Scientist: The target is tRNA (guanine-N(7)-)-methyltransferase from a Limisphaerales bacterium, possibly just one domain of it.

Target sequence: MVNENQKKLVSECSPQTTLHPNSPETSLILELTSITEPIPLNRIFLRPQPVEVDLGCGDGGFLLKYAALHPERNFIGVERLLGRLKKLDRKGRRAGLTNIRGVRIECGYFVRYLLPPSSIHALHIYFPDPWPKKKHKKHRLINETFPTAAARVLVPSGRVYIRTDHGEYFQQILEVFGADRRFVPVETPQELLAVPTDFQLEFESKGLPIHYAAFELRL

Our starting minibinder: MTDEEFKKKVKEIFEGAPDLGAEVISEGYKLIDRAADRGDEELTKELTDLFFKFAEKKVEERAKQ

Predicted complex (target, then binder):
Amino acid sequence: MVNENQKKLVSECSPQTTLHPNSPETSLILELTSITEPIPLNRIFLRPQPVEVDLGCGDGGFLLKYAALHPERNFIGVERLLGRLKKLDRKGRRAGLTNIRGVRIECGYFVRYLLPPSSIHALHIYFPDPWPKKKHKKHRLINETFPTAAARVLVPSGRVYIRTDHGEYFQQILEVFGADRRFVPVETPQELLAVPTDFQLEFESKGLPIHYAAFELRL
Amino acid sequence: MTDEEFKKKVKEIFEGAPDLGAEVISEGYKLIDRAADRGDEELTKELTDLFFKFAEKKVEERAKQ
């Protein structure tokens, strides 16, 4: 008996996608040909599904688990270090995941210049670099300009999910979003709390606290 | 190569590039990877930030035209 839902999903795939599911020779890493134009999100995935972004995805410890739990969503992992992104690619292909792409680029640049407006259902920002020295804090991903960048790319009611081990940076994050009337604090969903990062597992094994925040775009 | 020489080479990529296409990306990543291969995480982060700071500048300059 033929599965009508599977036929329907396959027939809706863009013929211009460069990623073939379950091909051992097809990379999950999207090779950018430009850094001045938004990524055509409808052309880089097998199926048109809600898109979520993991800013600083590392080797995919969180993202691979979460994407496997949500085959009805598409995911982009953003990571600047090639070695980490290659690990995500290998693990994702081994697991047969077809709803993930990896992009090698700086996270702030990606959000500001490479995403279409009103296109992203959630931004995940887990353990962003805290840049603890005062002269380096300008390099923090989440500063006073970030809520405007997030608001541009998020769909209505889209969300920002944040985790950090750094208390001072967490206070800055709360202040930055608290000053922006477009965002309201919301609870982190239980299904999301159930998916740790590898870094988080190590921290929690030592009894060290993790700070959580979630914000919803209300325009 | 010194830290200053790495940073100078990042700047030179943008001086020689009429656009921000695949060659600019490839040249920038080669420099960043060279620093990463040395095991110098701080320099790797600084070069990444500098590269995309120049890229932002170019995108914003083109948007004003």

What is the site like?

Colleague: It combines the target's Leu32–Thr36 loop, Ile105, Tyr109 and Tyr113 with charged residues such as Arg80, Arg104 and Glu106. All structures and binding outcomes here are computed, not measured.

Scientist: The first step is E41H+F52Y. Binder Glu41 grazes target Arg84, and Phe52 rests against target Ile105, Glu106 and Tyr109. What happens?

Colleague: Predicted affinity is lower, so the start remains the running best. Tyr52 keeps those neighbours, while His41 just reaches target Trp131. The added hydroxyl may suit this partly nonpolar patch poorly, but either swap could be responsible.

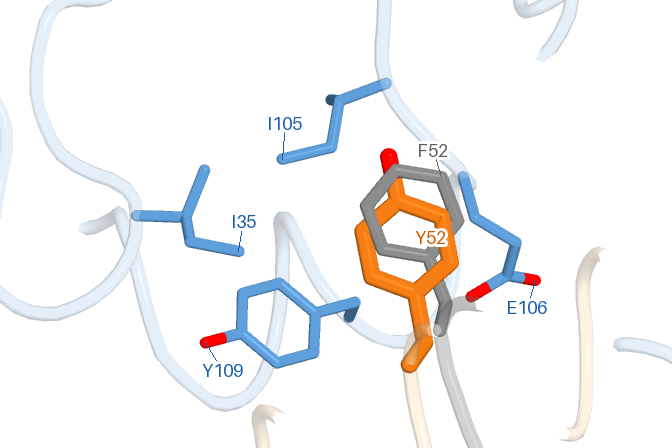
F52Y near target Ile35, Ile105, Glu106 and Tyr109, with the old side chain gray, the new one orange and target residues blue. In every panel, a dashed line is a polar contact in that particular model; only those that persist from model to model count as bonds in the text.

Scientist: What about F52M+E56D? Besides Phe52, that changes Glu56, which lies against target Tyr109 and Tyr113 and forms a salt bridge with Arg112.

Colleague: It ranks far lower, with no reliable placement on the target. Losing the flat ring or shortening the acid could each weaken the fit.

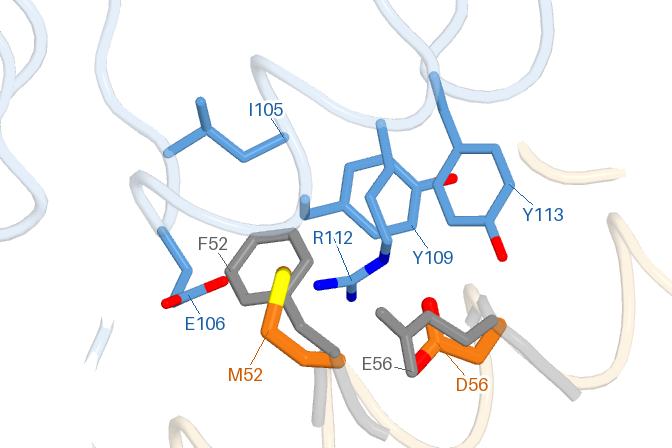
F52M+E56D with target Ile105, Glu106, Tyr109, Arg112 and Tyr113.

Scientist: Y29F+E41Y+E56Y changes both glutamates, plus Tyr29, which contacts target Arg104 and hydrogen-bonds to its backbone.

Colleague: That is predicted to be very damaging, and the binding position becomes uncertain. Phenylalanine lacks tyrosine's hydrogen-bonding hydroxyl, and a ring at 56 might crowd the target's tyrosines.

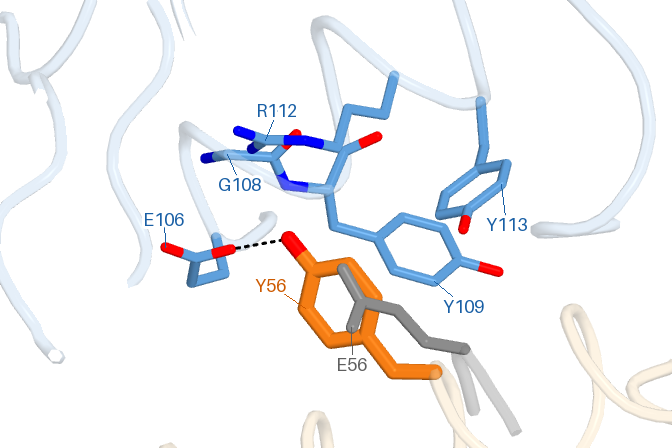
E56Y beside target Tyr109, Arg112 and Tyr113.

Scientist: And A22V+F52Y+V59F? Ala22 brushes target Thr33, Phe52 sits in its patch, and Val59 touches target Thr36 and Tyr113.

Colleague: The modelled interaction gets weaker. Val22 meets Thr33 more fully and the other two keep their partners, so the contacts don't explain the loss.

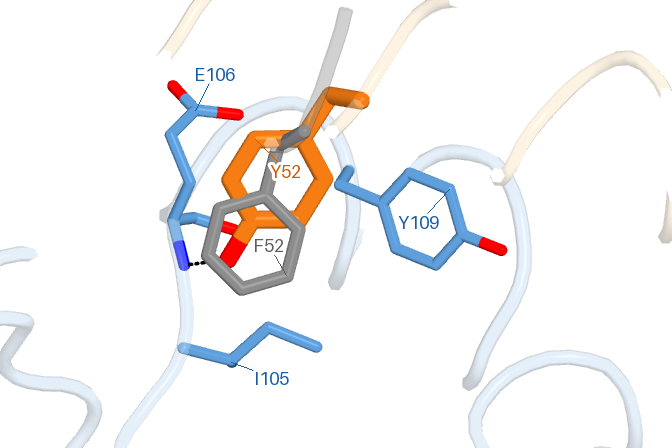
F52Y against target Ile105, Glu106 and Tyr109.

Scientist: D33Y+E56Q replaces two acids, Asp33 paired with target Arg104 and Glu56 paired with target Arg112. How does it fare?

Colleague: It is predicted to bind much worse, and no dependable arrangement emerges. Neither replacement can form a salt bridge, though the two bridges need not matter equally.

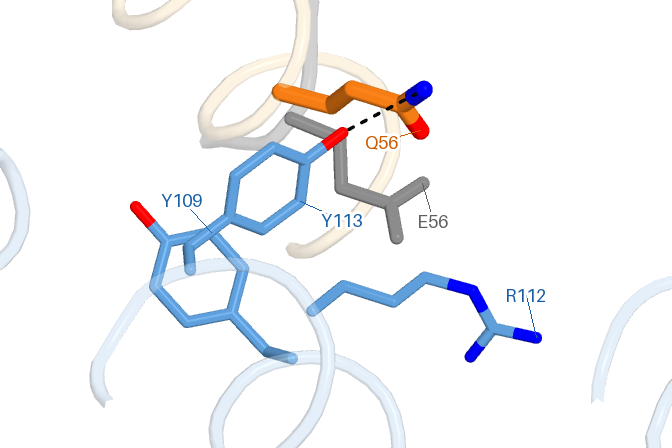
E56Q near target Tyr109, Arg112 and Tyr113.

Scientist: Next is D49Q+F52E. Asp49 hydrogen-bonds to target His139, and Phe52 covers target Ile105, Glu106 and Tyr109.

Colleague: Predicted affinity is far lower, and the binder's position is unresolved. Glu52 would put a negative charge beside Glu106 and nonpolar Ile105, a plausible mismatch.

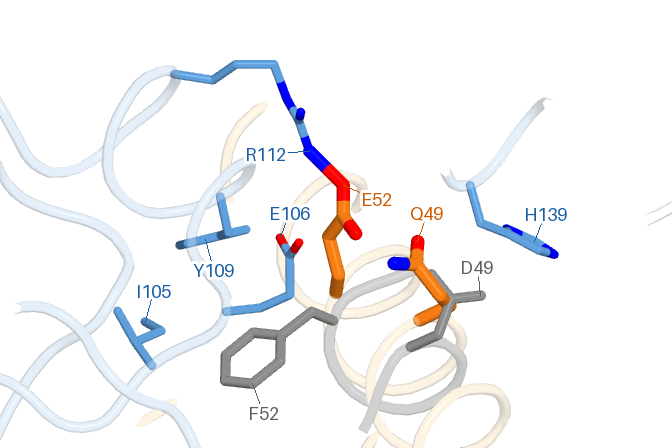
D49Q+F52E with target Ile105, Glu106, Tyr109 and His139.

Scientist: How about D33E+T48R? Asp33 pairs with target Arg104, while Thr48 touches target Arg80 and Glu106.

Colleague: This ranks much lower, without a trustworthy complex. Glu33 keeps the charge but changes its reach, and Arg48 might repel Arg80. The starting design still stands.

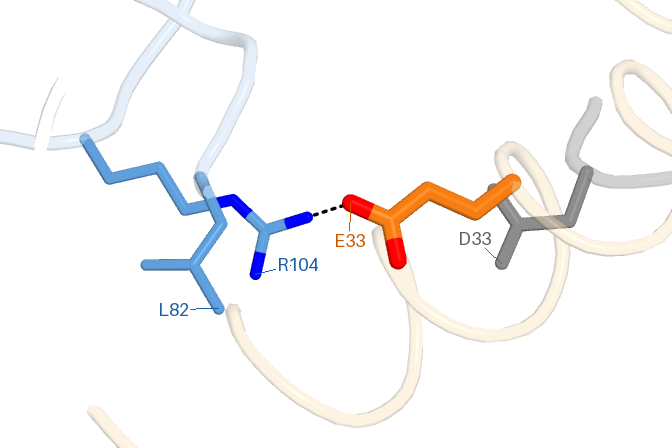
D33E near target Leu82 and Arg104.

Scientist: Now K53A+E56A. Lys53 has no lasting target contact, and Glu56 meets target Tyr109, Arg112 and Tyr113.

Colleague: The pair is predicted to be advantageous and becomes the running best. Ala56 touches both tyrosines without the salt bridge, and Ala53 stays clear of the target. Binder Ala22 gains a backbone hydrogen bond with target Thr33. A small, helix-favoring residue at 56 may let the surfaces settle together, although neither swap appears alone.

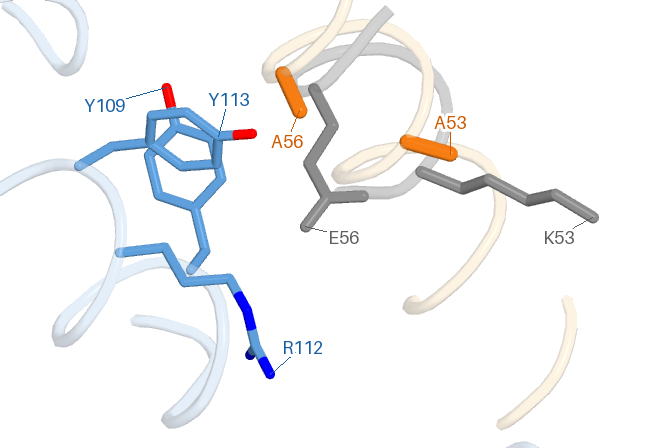
K53A+E56A with target Tyr109, Arg112 and Tyr113.

Scientist: On that design, what does L43F+E60K do? Leu43 makes no consistent target contact; Glu60 touches and hydrogen-bonds to target Tyr113.

Colleague: It ranks higher, and both swaps carry forward. Phe43 stays off the target and Lys60 only skims Tyr113. Binder Leu20 gains a backbone hydrogen bond with target Ile35, Ala22 loses its own, and Tyr29 switches its bond from target Arg104 to Glu106. Any benefit may be indirect.

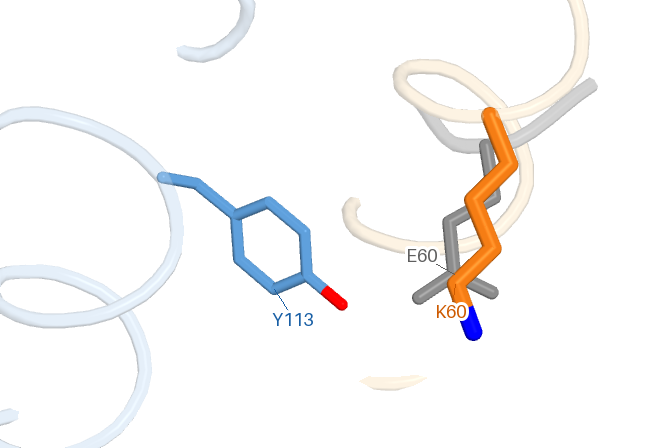
E60K beside target Tyr113.

Scientist: Then F52Y+V59S, changing the ring on target Ile105, Glu106 and Tyr109 and the valine on target Thr36 and Tyr113?

Colleague: It is predicted to bind worse. Tyr52 holds the same partners, but Ser59 loses Tyr113, perhaps because it is too small and polar. Every design with F52Y has fallen behind, always alongside other swaps.

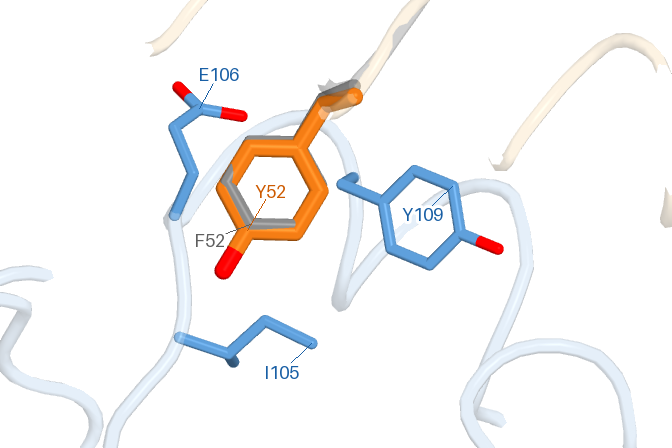
F52Y among target Ile105, Glu106 and Tyr109.

Scientist: Consider A55Y+R62H. Ala55 touches target Tyr109. Arg62 lies against target Thr36, hydrogen-bonds to it and forms a salt bridge with Glu37.

Colleague: The modelled interaction gets much weaker, and where the binder sits is unclear. A tyrosine may not fit where alanine already reaches the target.

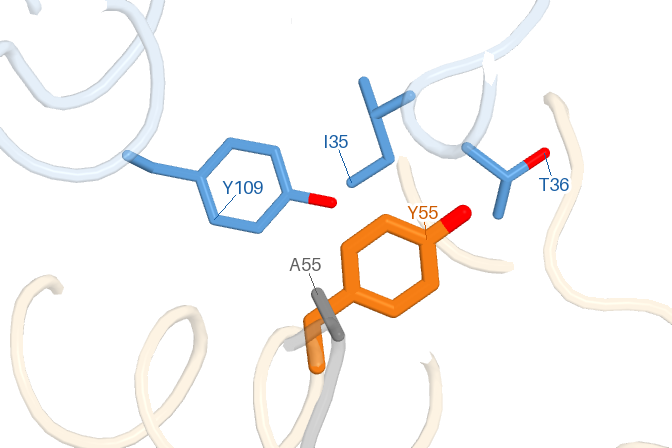
A55Y near target Ile35, Thr36 and Tyr109.

Scientist: What of F52L+R62N, changing Phe52 on the target's Ile105 patch and Arg62 at target Thr36 and Glu37?

Colleague: Predicted affinity is lower. Leu52 keeps Glu106 and Tyr109 but loses Ile105, and Asn62 hardly reaches its partners. Leucine probably covers the patch less fully than a ring.

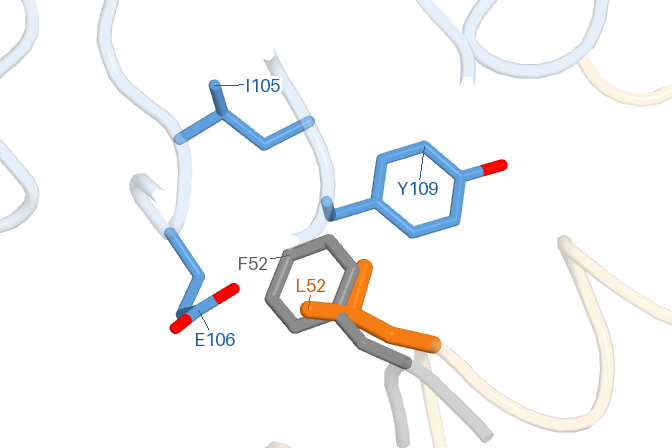
F52L with target Ile105, Glu106 and Tyr109.

Scientist: F52I+A56G+R62K alters those same two residues and Ala56, which now touches target Tyr113.

Colleague: It ranks far lower, leaving the running best unchanged. Ile52 also misses Ile105, Gly56 only grazes Tyr109 and Tyr113, and Lys62 keeps just the Glu37 bridge. Thinner packing and glycine's tendency to loosen helices could both contribute.

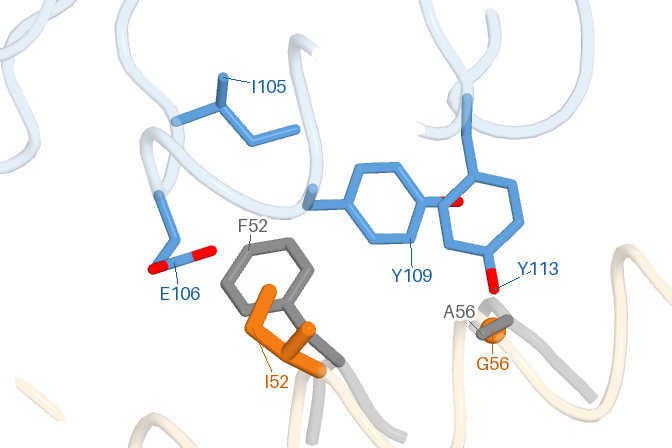
F52I+A56G with target Ile105, Glu106, Tyr109 and Tyr113.

Scientist: And I25L+V59L+R62Q? Ile25 touches target Leu32 and Ile35, Val59 meets Thr36 and Tyr113, and Arg62 holds Thr36 and Glu37.

Colleague: This is predicted to bind far better and becomes the running best. The binder shifts: Leu25 spans target Leu32 through Ile35, Leu59 keeps both partners, and Gln62 lets go. Binder Glu41 gains contact with target Leu81 and a salt bridge with Arg84, while Tyr29 returns to the Arg104 backbone and Leu20 loses its backbone bond. The leucines may fit more snugly, though no single swap can take credit. Arg62's contacts appear dispensable here.

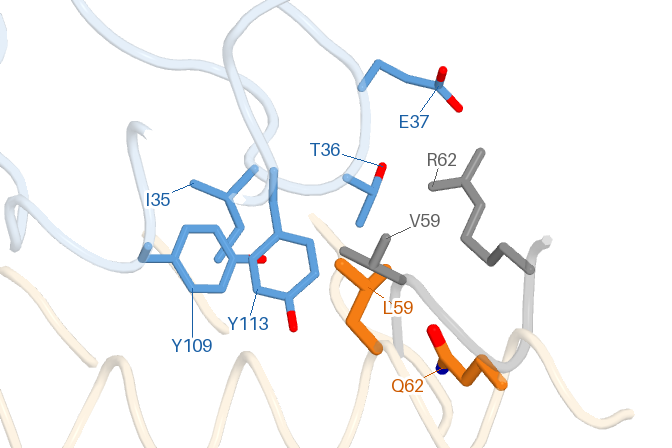
V59L+R62Q with target Thr36, Glu37, Tyr109 and Tyr113.

Scientist: What about F43L+A56E+L59K? Phe43 is off the target, Ala56 touches target Tyr109 and Tyr113, and Leu59 touches Thr36 and Tyr113.

Colleague: The combination is predicted to be highly damaging and is dropped. Glu56 hydrogen-bonds to Tyr113 but loses Tyr109, Lys59 bonds to the Thr36 backbone, and Leu43 stays away. Binder Glu41 loses both its partners. The new hydrogen bonds may not repay the cost of desolvating two charges.

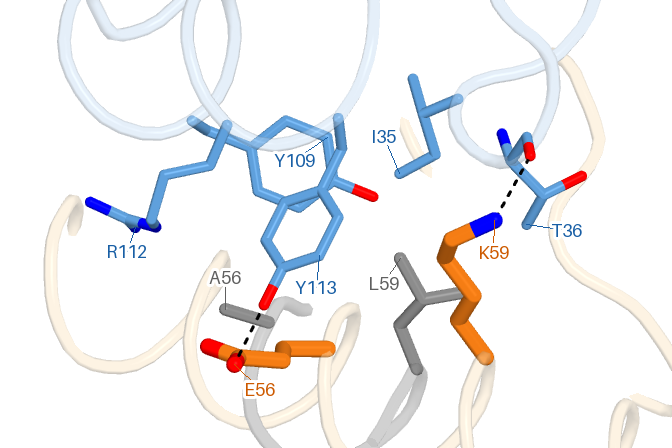
A56E+L59K with target Thr36, Tyr109, Arg112 and Tyr113.

Scientist: Which design is best overall?

Colleague: The one carrying I25L+L43F+K53A+E56A+V59L+E60K+R62Q. It ranks far higher than the start, with a confidently predicted interface.

Its sequence: MTDEEFKKKVKEIFEGAPDLGAEVLSEGYKLIDRAADRGDEEFTKELTDLFFAFAAKKLKEQAKQ

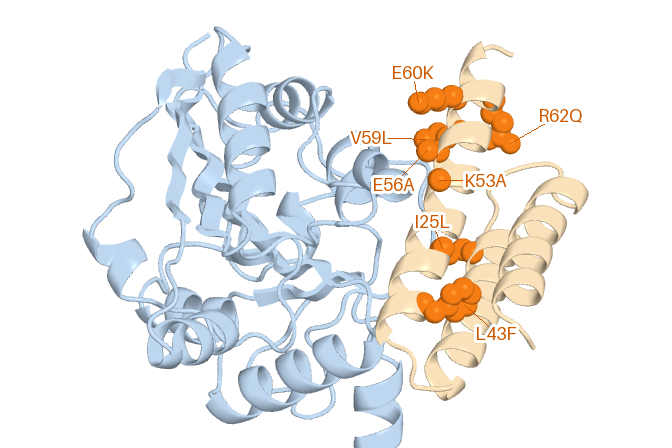
The final complex, with the target pale blue, the binder pale orange and side chains that differ from the start as orange spheres.

Scientist: So what does this target want from a binder?

Colleague: The predictions favor a nonpolar face: Phe52 against target Ile35, Ile105, Glu106 and Tyr109, small alanines at 55 and 56 against the target's tyrosines, Leu59 on Thr36 and Tyr113, and Leu25 along the Leu32–Ile35 loop.

Around it, they favor binder Tyr29 and Asp33 at target Arg104, and salt bridges from binder Glu41, Lys45 and Asp49 to target Arg84, Asp129 and Arg80, respectively.

They disfavor replacing Phe52 or Asp33, adding bulk at 55, placing glycine or larger residues at 56, and putting polar residues or phenylalanine at 59. Because the swaps always come in groups, each of these preferences is an inference.